# Shaping a minibinder along the strands of LptC

Our starting design was a 65-residue minibinder built from beta strands and a helix, and it could not be placed on its target with any confidence. That target was LptC, the periplasmic protein of the lipopolysaccharide export ABC transporter, from a Gemmatimonadota bacterium.

Target sequence: MRPRTRVAPLVAALLGVLTACEQGSEPAAGPTDADGIQADQVVYGARQNMTTEGIRDAILDADSLFMWADSSHVYIEGLRLTVFSENGTREATITALRGRLSEANSELIATGDVVLTIAEGNREVRSEEIRFAPDTDRIWTDSAVVMTSGDCTVRGTRMQADMSFEDVRIWGTSGQECSSS

Starting binder: RRRFRNRYAYVVGARESDDGEIVTVYVEDEDGKVFSYIEVSADYFRSLDKFLKGRPFFILFLFLR

A model of the two together, with the target as the first chain:
């Protein structure tokens, strides 16, 4: 009667457990706010879909989201925001390299190669910075702006509009350039 | 009138994709009037130790009417 070797089962179990626990990696720590506080949540490759009472309001796609619970702001890298009408059709799309939401002002600041595409009239606005304040029905930039509508282009140094783009004002322009015959 | 808000939004469910790479996290605000979801990587979701303590929640960017 030969007892089995009692050493082999114990050694194999210990090695397996230790190896499995050590190779996980955490995402790099996100940016800090102005007070040096790290974000409470950092999400990579995020899509946030928002619905109010069965109606889709918006879809936010982001390469990175950084969120602070106590200070009511969000920092976004690789921003794409799609806004829908009450009918469920796409109303507008905003893309930018960066975005910052401040709840205190109810304002989104998009920066870096900003493109605002408006479905009505097939219009496009490009700038390095565009600000959005839905509470006061305003879109604006104090930066150079290029707006296209159909075959026409307007360039300016500053722009203001309402959220529906019914009342658009562009400053510092040399006029509208169209490619009609 | 639309507005932007950050809110605590509470997890009401989560579903892992068939390939195990994505988790969809379903959330509602305190009043249950805003329903949202967030798709995140499964690795990130498993690393969220801090939101699993006590009441599970996400901090959301919300675009409200």
């Amino acid at each position: 009667m030969r007892p089995r070797t009692r050493v082999a089962p114990l050694v194999a179990a210990l090695l397996g457990v230790l190896t499995a626990c050590e190779q996980g990696s955490e995402p790099a720590a996100g940016p800090t706010d102005a007070d040096g506080i790290q974000a409470d949540q950092v999400v990579y490759g995020a899509r946030q879909n928002m619905t109010t009472e069965g109606i889709r309001d918006a879809i936010l796609d982001a390469d990175s989201l950084f969120m602070w619970a106590d200070s009511s702001h969000v920092y976004i890298e690789g921003l794409r925001l799609t806004v829908f009408s009450e009918n469920g059709t796409r109303e507008a799309t905003i893309t930018a390299l960066r975005g910052r939401l401040s709840e205190a002002n109810s304002e989104l600041i998009a920066t870096g190669d900003v493109v605002l595409t408006i479905a009505e009239g097939n219009r496009e606005v490009r700038s390095e910075e565009i600000r959005f304040a839905p509470d006061t029905d305003r879109i604006w930039t104090d930066s150079a702006v290029v707006m296209t509508s159909g075959d026409c282009t307007v360039r300016g140094t500053r722009m203001q509009a309402d959220m529906s783009f019914e009342d658009v004002r562009i400053w510092g322009t040399s006029g509208q350039e169209c490619s009609s015959s | 009138r639309r507005r932007f808000r950050n809110r605590y939004a509470y997890v009401v469910g989560a579903r892992e994709s068939d390939d195990g790479e994505i988790v969809t996290v379903y959330v509602e605000d305190e009043d249950g009037k805003v329903f949202s979801y967030i798709e995140v990587s499964a690795d990130y979701f498993r690393s969220l130790d801090k939101f699993l303590k006590g009441r599970p929640f996400f901090i959301l960017f919300l675009f409200l009417r």

All the structures and binding outcomes that follow came from computation, and none was measured. In each round, substitutions were made in the best design so far, which we'll call the parent sequence.

## The binder's strands and helix

We began with Tyr44 to Ile and Lys50 to Leu in the binder's helix, plus Phe58 to Asn in strand 4. The predicted grip on the target loosened. Neither this variant nor its parent had a trustworthy pose, so contacts could not explain the difference, and we kept the starting sequence.

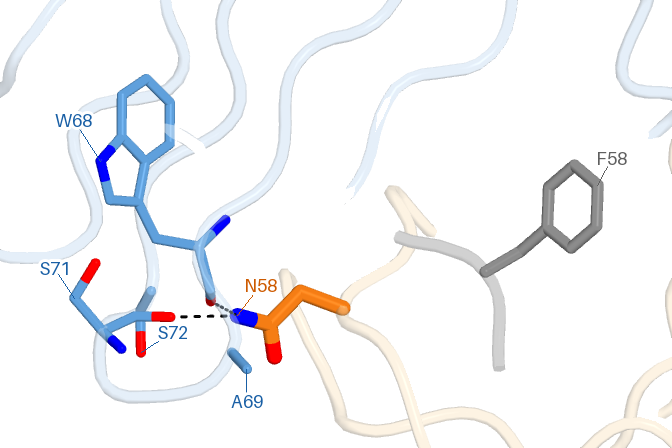
Phe58 to Asn near target Trp68, Ala69, Ser71 and Ser72, with the old binder laid onto the new pose; in close-ups the old side chain is gray, the new one orange and the target's residues blue. Here and below, any dashes link polar atoms that lie close in one sampled model; the text goes by what most predictions agree on, which may be fewer bonds.

Round two combined Asn6 to Ile in strand 1, Tyr37 to Ser in strand 3, Ser47 to Arg in the helix and Phe61 to Gln in strand 4. Together they likely favored complex formation, according to the prediction, and a defined pose appeared.

Binder Ile6 lay against target Met67, Ser72, His73, Val74 and Glu103, with a backbone hydrogen bond to Glu103. Its branched hydrocarbon plausibly suited that partly greasy patch better than an amide did. Binder Ser37 paired backbone to backbone with target Asn49 and made a further hydrogen bond to it. Binder Gln61 hydrogen-bonded to target Thr52, something a phenylalanine side chain cannot do, while binder Arg47 found no lasting partner. We could not credit any one substitution, and all four entered the parent sequence.

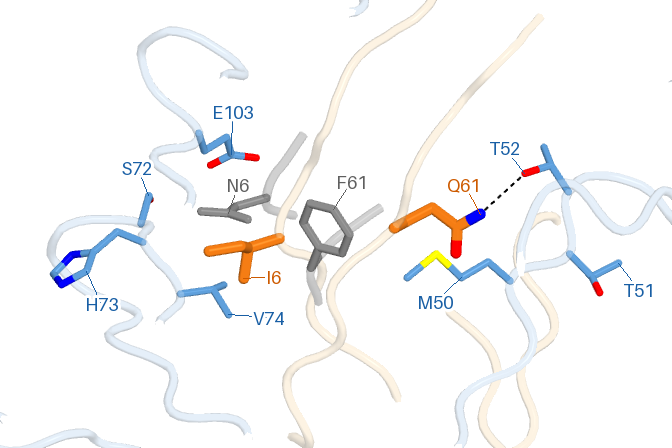
Asn6 to Ile and Phe61 to Gln, with target Met50, Thr51, Thr52, Ser72, His73, Val74 and Glu103.

Next came Phe4 to Met in strand 1, with Phe58 to Tyr, Ile59 to Glu and Leu60 to Met in strand 4. With these, the binder was predicted to bind far less avidly, and its pose became uncertain. In the parent, binder Phe4 had nestled among target Leu101, Ser106, Leu108 and Pro134. Binder Phe58 had rested on target Gln41, Met67 and Ala69, binder Leu60 had met target Met50 and Leu101, and binder Ile59 had only grazed the surface. Reshaping so much nonpolar packing while adding a charge may have been too disruptive. The parent stayed.

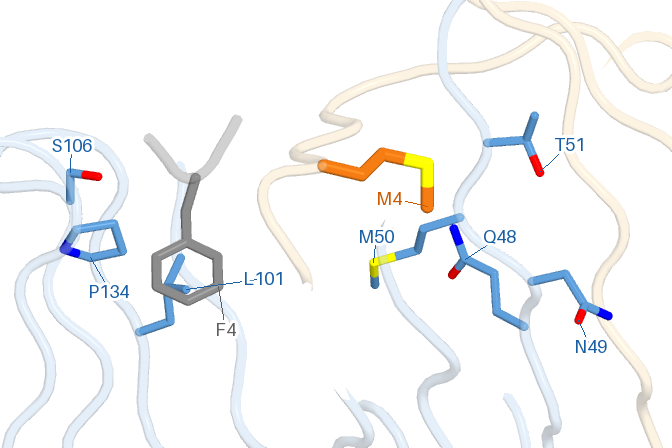
Phe4 to Met, with the variant laid onto the earlier pose, among target residues including Met50, Leu101, Ser106 and Pro134.

Round four brought Arg5 to Lys, Ile6 to Phe, Ser37 to His and Phe58 to Ser. This binder was expected to bind much less avidly than the parent sequence, and it too lacked a reliable pose. Binder Arg5 had leaned on target Glu103, next to the patch occupied by Ile6. Rings at binder positions 6 and 37 may have crowded places where smaller residues had fitted, while serine at 58 removed a broad packing surface. We could not separate those possibilities, and none of the four was kept.

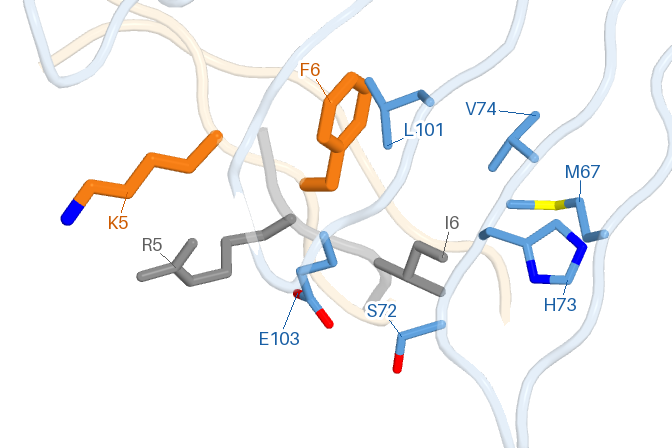
Ile6 to Phe and Arg5 to Lys, with the variant laid onto the earlier pose, near target Met67, Ser72, His73, Val74, Leu101 and Glu103.

## The helix and the target stretch from Val42 to Tyr44

Round five made one substitution in the binder's helix, Tyr44 to Glu. The computed strength of binding grew substantially. The old tyrosine had hydrogen-bonded to the backbone of target Val42 and pressed against Val43 and the target's own Tyr44. The glutamate instead bonded to the backbone of target Tyr44 and lay against that residue.

Its neighbors also gained contacts. Binder Arg47 now reached the backbone of target Val42 and rested on target Tyr44, while binder Leu48 met target Val43. One reading was that removing the bulky ring let more of the helix settle onto this stretch, with a polar side chain still able to engage the backbone. Glu44 joined the parent sequence.

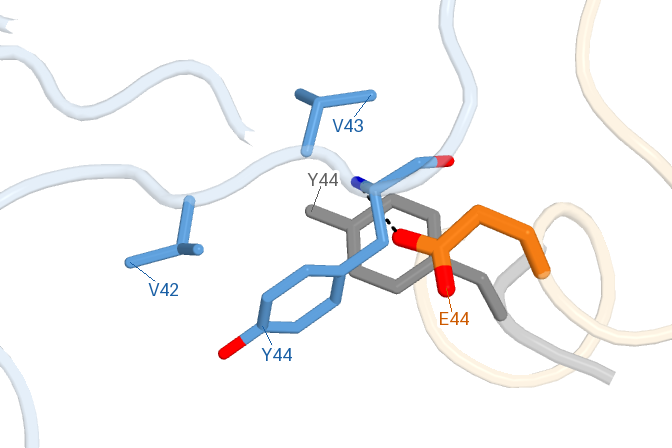
Binder Tyr44 to Glu, beside target Val42, Val43 and Tyr44.

## Strand 3, strand 4 and their neighbors

We then tried Arg1 to Asp at the binder's tip, Tyr8 to Met in strand 1 and Phe35 to Asp in strand 3. The modelled grip tightened. Positions 1 and 8 had no consistent target contact before or after. Binder Phe35 had only brushed target Thr51, whereas Asp35 paired with it backbone to backbone, and binder Ser36 gained a hydrogen bond to the same backbone. Extended strand pairing was a plausible explanation, although the aspartate was never tested alone. All three substitutions were carried forward.

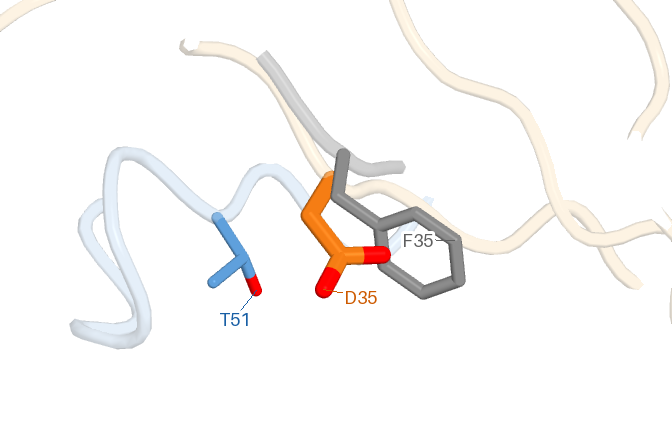
Phe35 to Asp, beside target Thr51.

Round seven was Leu62 to Ile in strand 4, which was predicted to disfavor complex formation. The leucine had touched target Pro134, while the isoleucine met target Met50 and Leu81. Some new hydrogen bonds formed elsewhere, but binder Lys33 lost its pairing with target Glu53, binder Ser36 lost its bond to target Thr51, and binder Gln61 left target Met50. Moving the side chain's branch closer to the backbone may have disturbed the neighboring strand. We retained leucine.

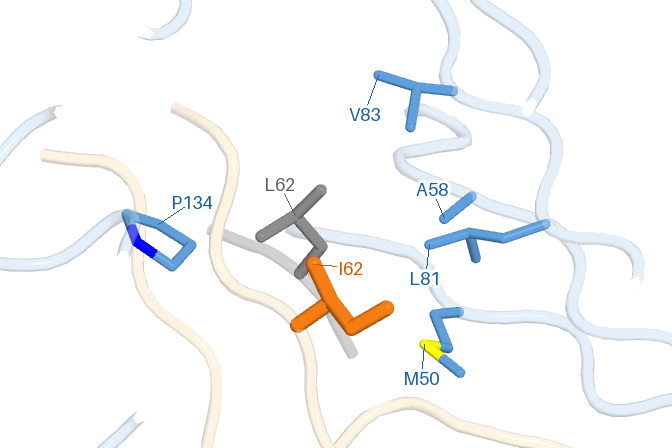
Leu62 to Ile, with target Met50, Ala58, Leu81, Val83 and Pro134.

Back in the helix, round eight was Leu52 to Gln. With it, the binder might well bind about as before, the prediction suggested. The leucine had no regular contact with the target, and the glutamine only skimmed target Asp40 and Gln41. The position appeared peripheral enough to accept either, and the parent sequence stood.

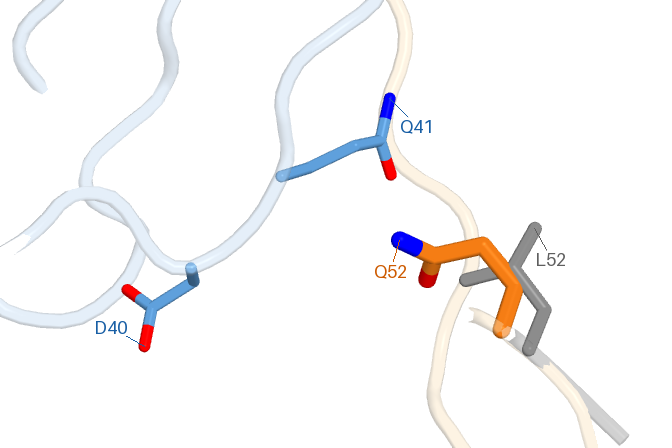
Leu52 to Gln, near target Asp40 and Gln41.

Round nine changed binder Leu60 to Phe in strand 4. This variant was expected to bind less avidly than the parent sequence. The phenylalanine kept the backbone bond to target Gln48 and the packing on target Met50 and Leu101, and it also reached the target's own Leu60. Binder Ile6 gained target Leu101 as well. However, binder Ser36 and Ser37 lost hydrogen bonds to target Thr51 and Asn49, respectively. The larger ring seemed to buy nonpolar contact at the expense of strand 3, so leucine remained.

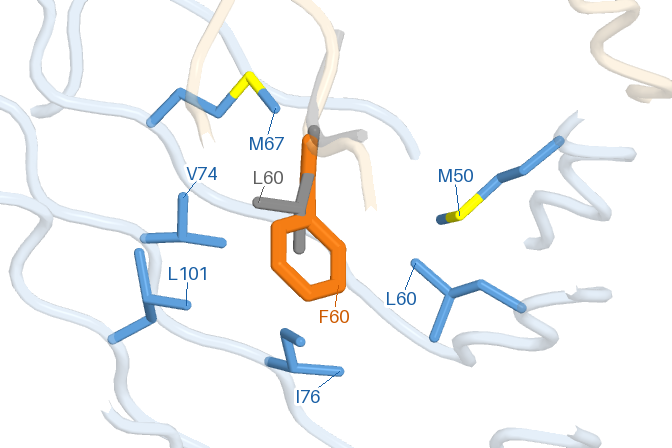
Binder Leu60 to Phe, among target Met50, Leu60, Met67, Val74, Ile76 and Leu101.

In round ten we made Ile38 to Thr in strand 3. The predicted strength of binding shrank sharply, and no dependable pose remained. The isoleucine had packed against target Gln48, in the middle of the paired stretch. Threonine is also branched, but it is smaller and carries a hydroxyl, so this position probably needed nonpolar bulk, whether for the interface or for the binder's own fold. Ile38 stayed.

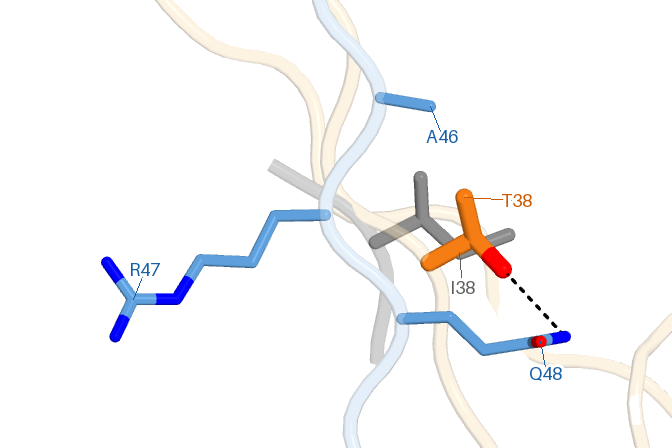
Ile38 to Thr, near target Ala46, Arg47 and Gln48.

Round eleven combined Ile38 to Thr, Leu60 to Phe and Leu62 to Ile. The computed grip loosened greatly, and the binder shifted on the target. Binder Thr38 made only glancing contact with target Ala46, Arg47 and Gln48. Binder Phe60 moved to target Met67, while binder Ile62 met target Leu101 and made a backbone bond to Gln48. Despite some gains elsewhere, binder Arg2 lost both target Pro134 and its salt bridge to Asp137. Each substitution had been unfavorable alone, and combining them offered no rescue, so the parent was unchanged.

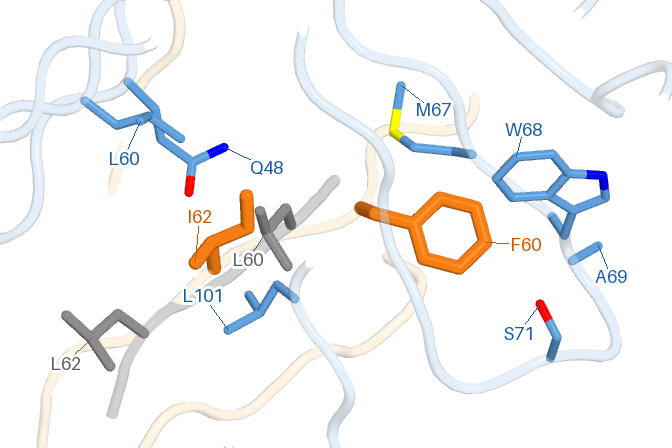
Leu60 to Phe and Leu62 to Ile, with the old binder laid onto the new pose, near target residues including Gln48, Met67 and Leu101.

## Across the binding face

Round twelve paired Ile6 to Val and Val34 to Leu with Leu60 to Phe and Arg65 to Val. The set likely disfavored complex formation, strongly so in the prediction, and the pose moved. The shorter binder Val6 touched target Ser72 and Leu101 but gave up His73, Val74 and the backbone bond to Glu103. Binder Leu34 lost the valine's faint touch on target Thr51, and Phe60 packed as it had in round nine.

At the binder's tail, Arg65 had rested on target Ile55 and formed a salt bridge with Asp57, and valine did neither. The bridge from binder Arg2 to target Asp137 vanished too. Losses at both ends of the chain may have added up, and we kept the parent.

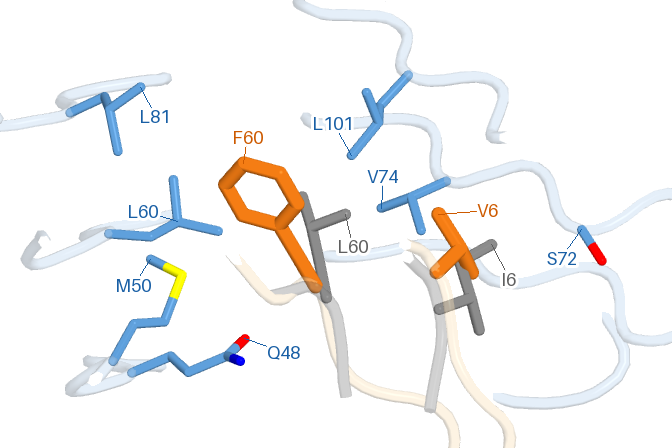
Leu60 to Phe and Ile6 to Val, with target residues including Met50, Ser72, Val74, Leu81 and Leu101.

Then came Ile38 to Thr, Leu52 to Gln and Leu60 to Phe. With these, the modelled binder held the target far less avidly. Binder Thr38 again only grazed target Ala46 through Gln48, and Gln52 had no persistent contact. Binder Phe60 again reached target Leu60, while binder Phe63 came away from target Thr52. Given the single substitutions, the threonine and the phenylalanine at 60 were the likelier causes. Nothing was carried forward.

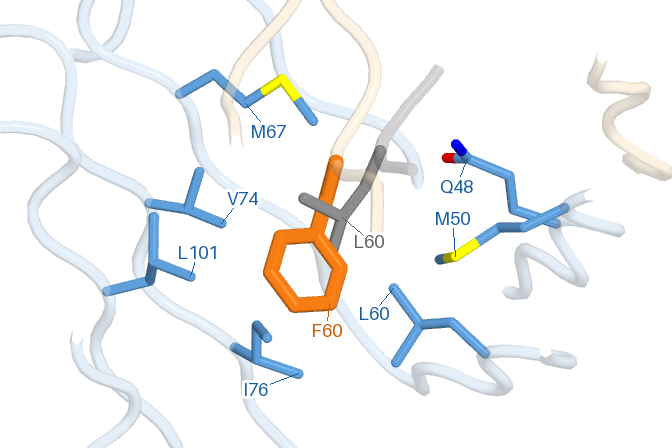
Binder Leu60 to Phe, with target residues including Gln48, Met50, Leu60, Met67 and Leu101.

Round fourteen was Val40 to Asn in strand 3. This binder was expected to bind far less avidly than the parent sequence. The valine had sat against target Ala46, whereas the asparagine hydrogen-bonded to the backbone of target Tyr44. The pose shifted, and binder Ser36 lost its bond to target Thr51. Valine favors strands and suits a small nonpolar neighbor, and the new hydrogen bond apparently could not replace those qualities. Val40 was retained.

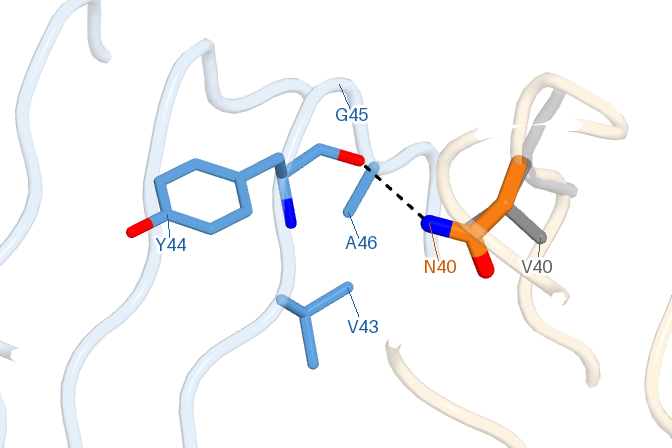
Val40 to Asn, beside target Val43, Tyr44, Gly45 and Ala46.

Round fifteen brought Arg3 to Leu, Arg5 to Lys, Ser36 to Met and Phe58 to Leu. The predicted strength of binding shrank, and the binder changed position. Where Arg3 had hardly met the target, binder Leu3 packed against target Leu101, Ser106, Glu107, Leu108 and Pro134. Binder Leu58 kept the backbone bond to target Gln41 and traded Ala69 for packing on Gln41 and Met67.

Meanwhile, binder Lys5 lost the arginine's salt bridge to target Glu103. Binder Met36 lay on target Gln48 without the serine's bonds to the backbone of target Asn49 and Thr51, and binder Arg2 let go of target Pro134, Asp135 and Asp137. The added packing seemingly did not repay these polar losses, and the parent stood.

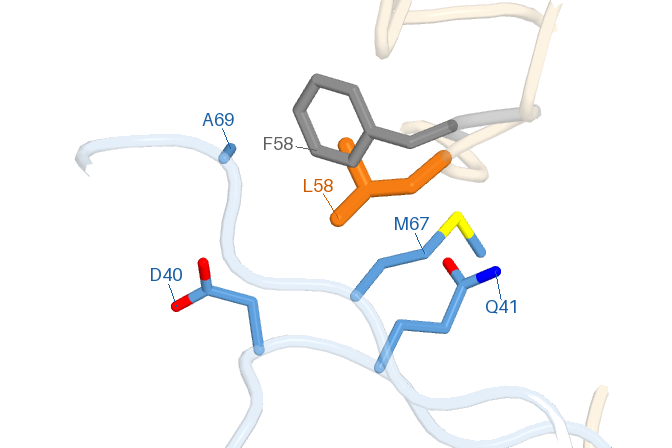
Phe58 to Leu, near target Asp40, Gln41, Met67 and Ala69.

## What the LptC surface asked for

The best design was the one from round six, with a confident modelled interface and far stronger predicted binding than the start. It carried Arg1 to Asp, Asn6 to Ile, Tyr8 to Met, Phe35 to Asp, Tyr37 to Ser, Tyr44 to Glu, Ser47 to Arg and Phe61 to Gln.

Final binder: DRRFRIRMAYVVGARESDDGEIVTVYVEDEDGKVDSSIEVSADEFRRLDKFLKGRPFFILQLFLR

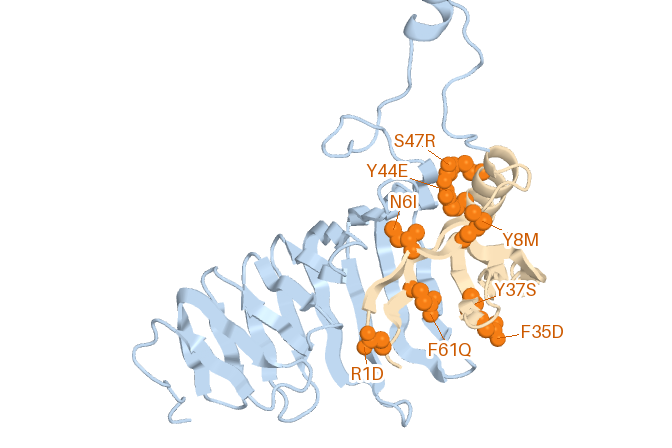
The whole final complex, with the target pale blue, the binder pale orange and side chains that differ from the start shown as orange spheres.

The predictions favored, first, continuous strand pairing. Binder Lys33, Asp35, Ser37 and Glu39 ran along target Glu53, Thr51, Asn49 and Arg47, supported by small polar Ser36 and by nonpolar, branched Ile38 and Val40. Binder Gln61 added hydrogen bonds to target Thr51 and Thr52.

They also favored closely fitted hydrophobic side chains: binder Phe4 among target Leu81, Leu101, Leu108, Phe132 and Pro134, Ile6 by target Val74, Phe58 on target Ala69, and leucines at 60 and 62. In the helix they preferred glutamate to tyrosine at 44, with binder Arg47 and Leu48 helping to cover target Val42 through Tyr44. Binder Arg2, Arg5 and Arg65 met the acidic target residues Asp137, Glu103 and Asp57, although none of those bridges was tested alone.

The changes to avoid, by these predictions, were polar residues at binder positions 38 and 40, an aromatic ring at 60 and isoleucine at 62. An extra contact was generally a poor trade when it came at the cost of strand 3's hydrogen bonds.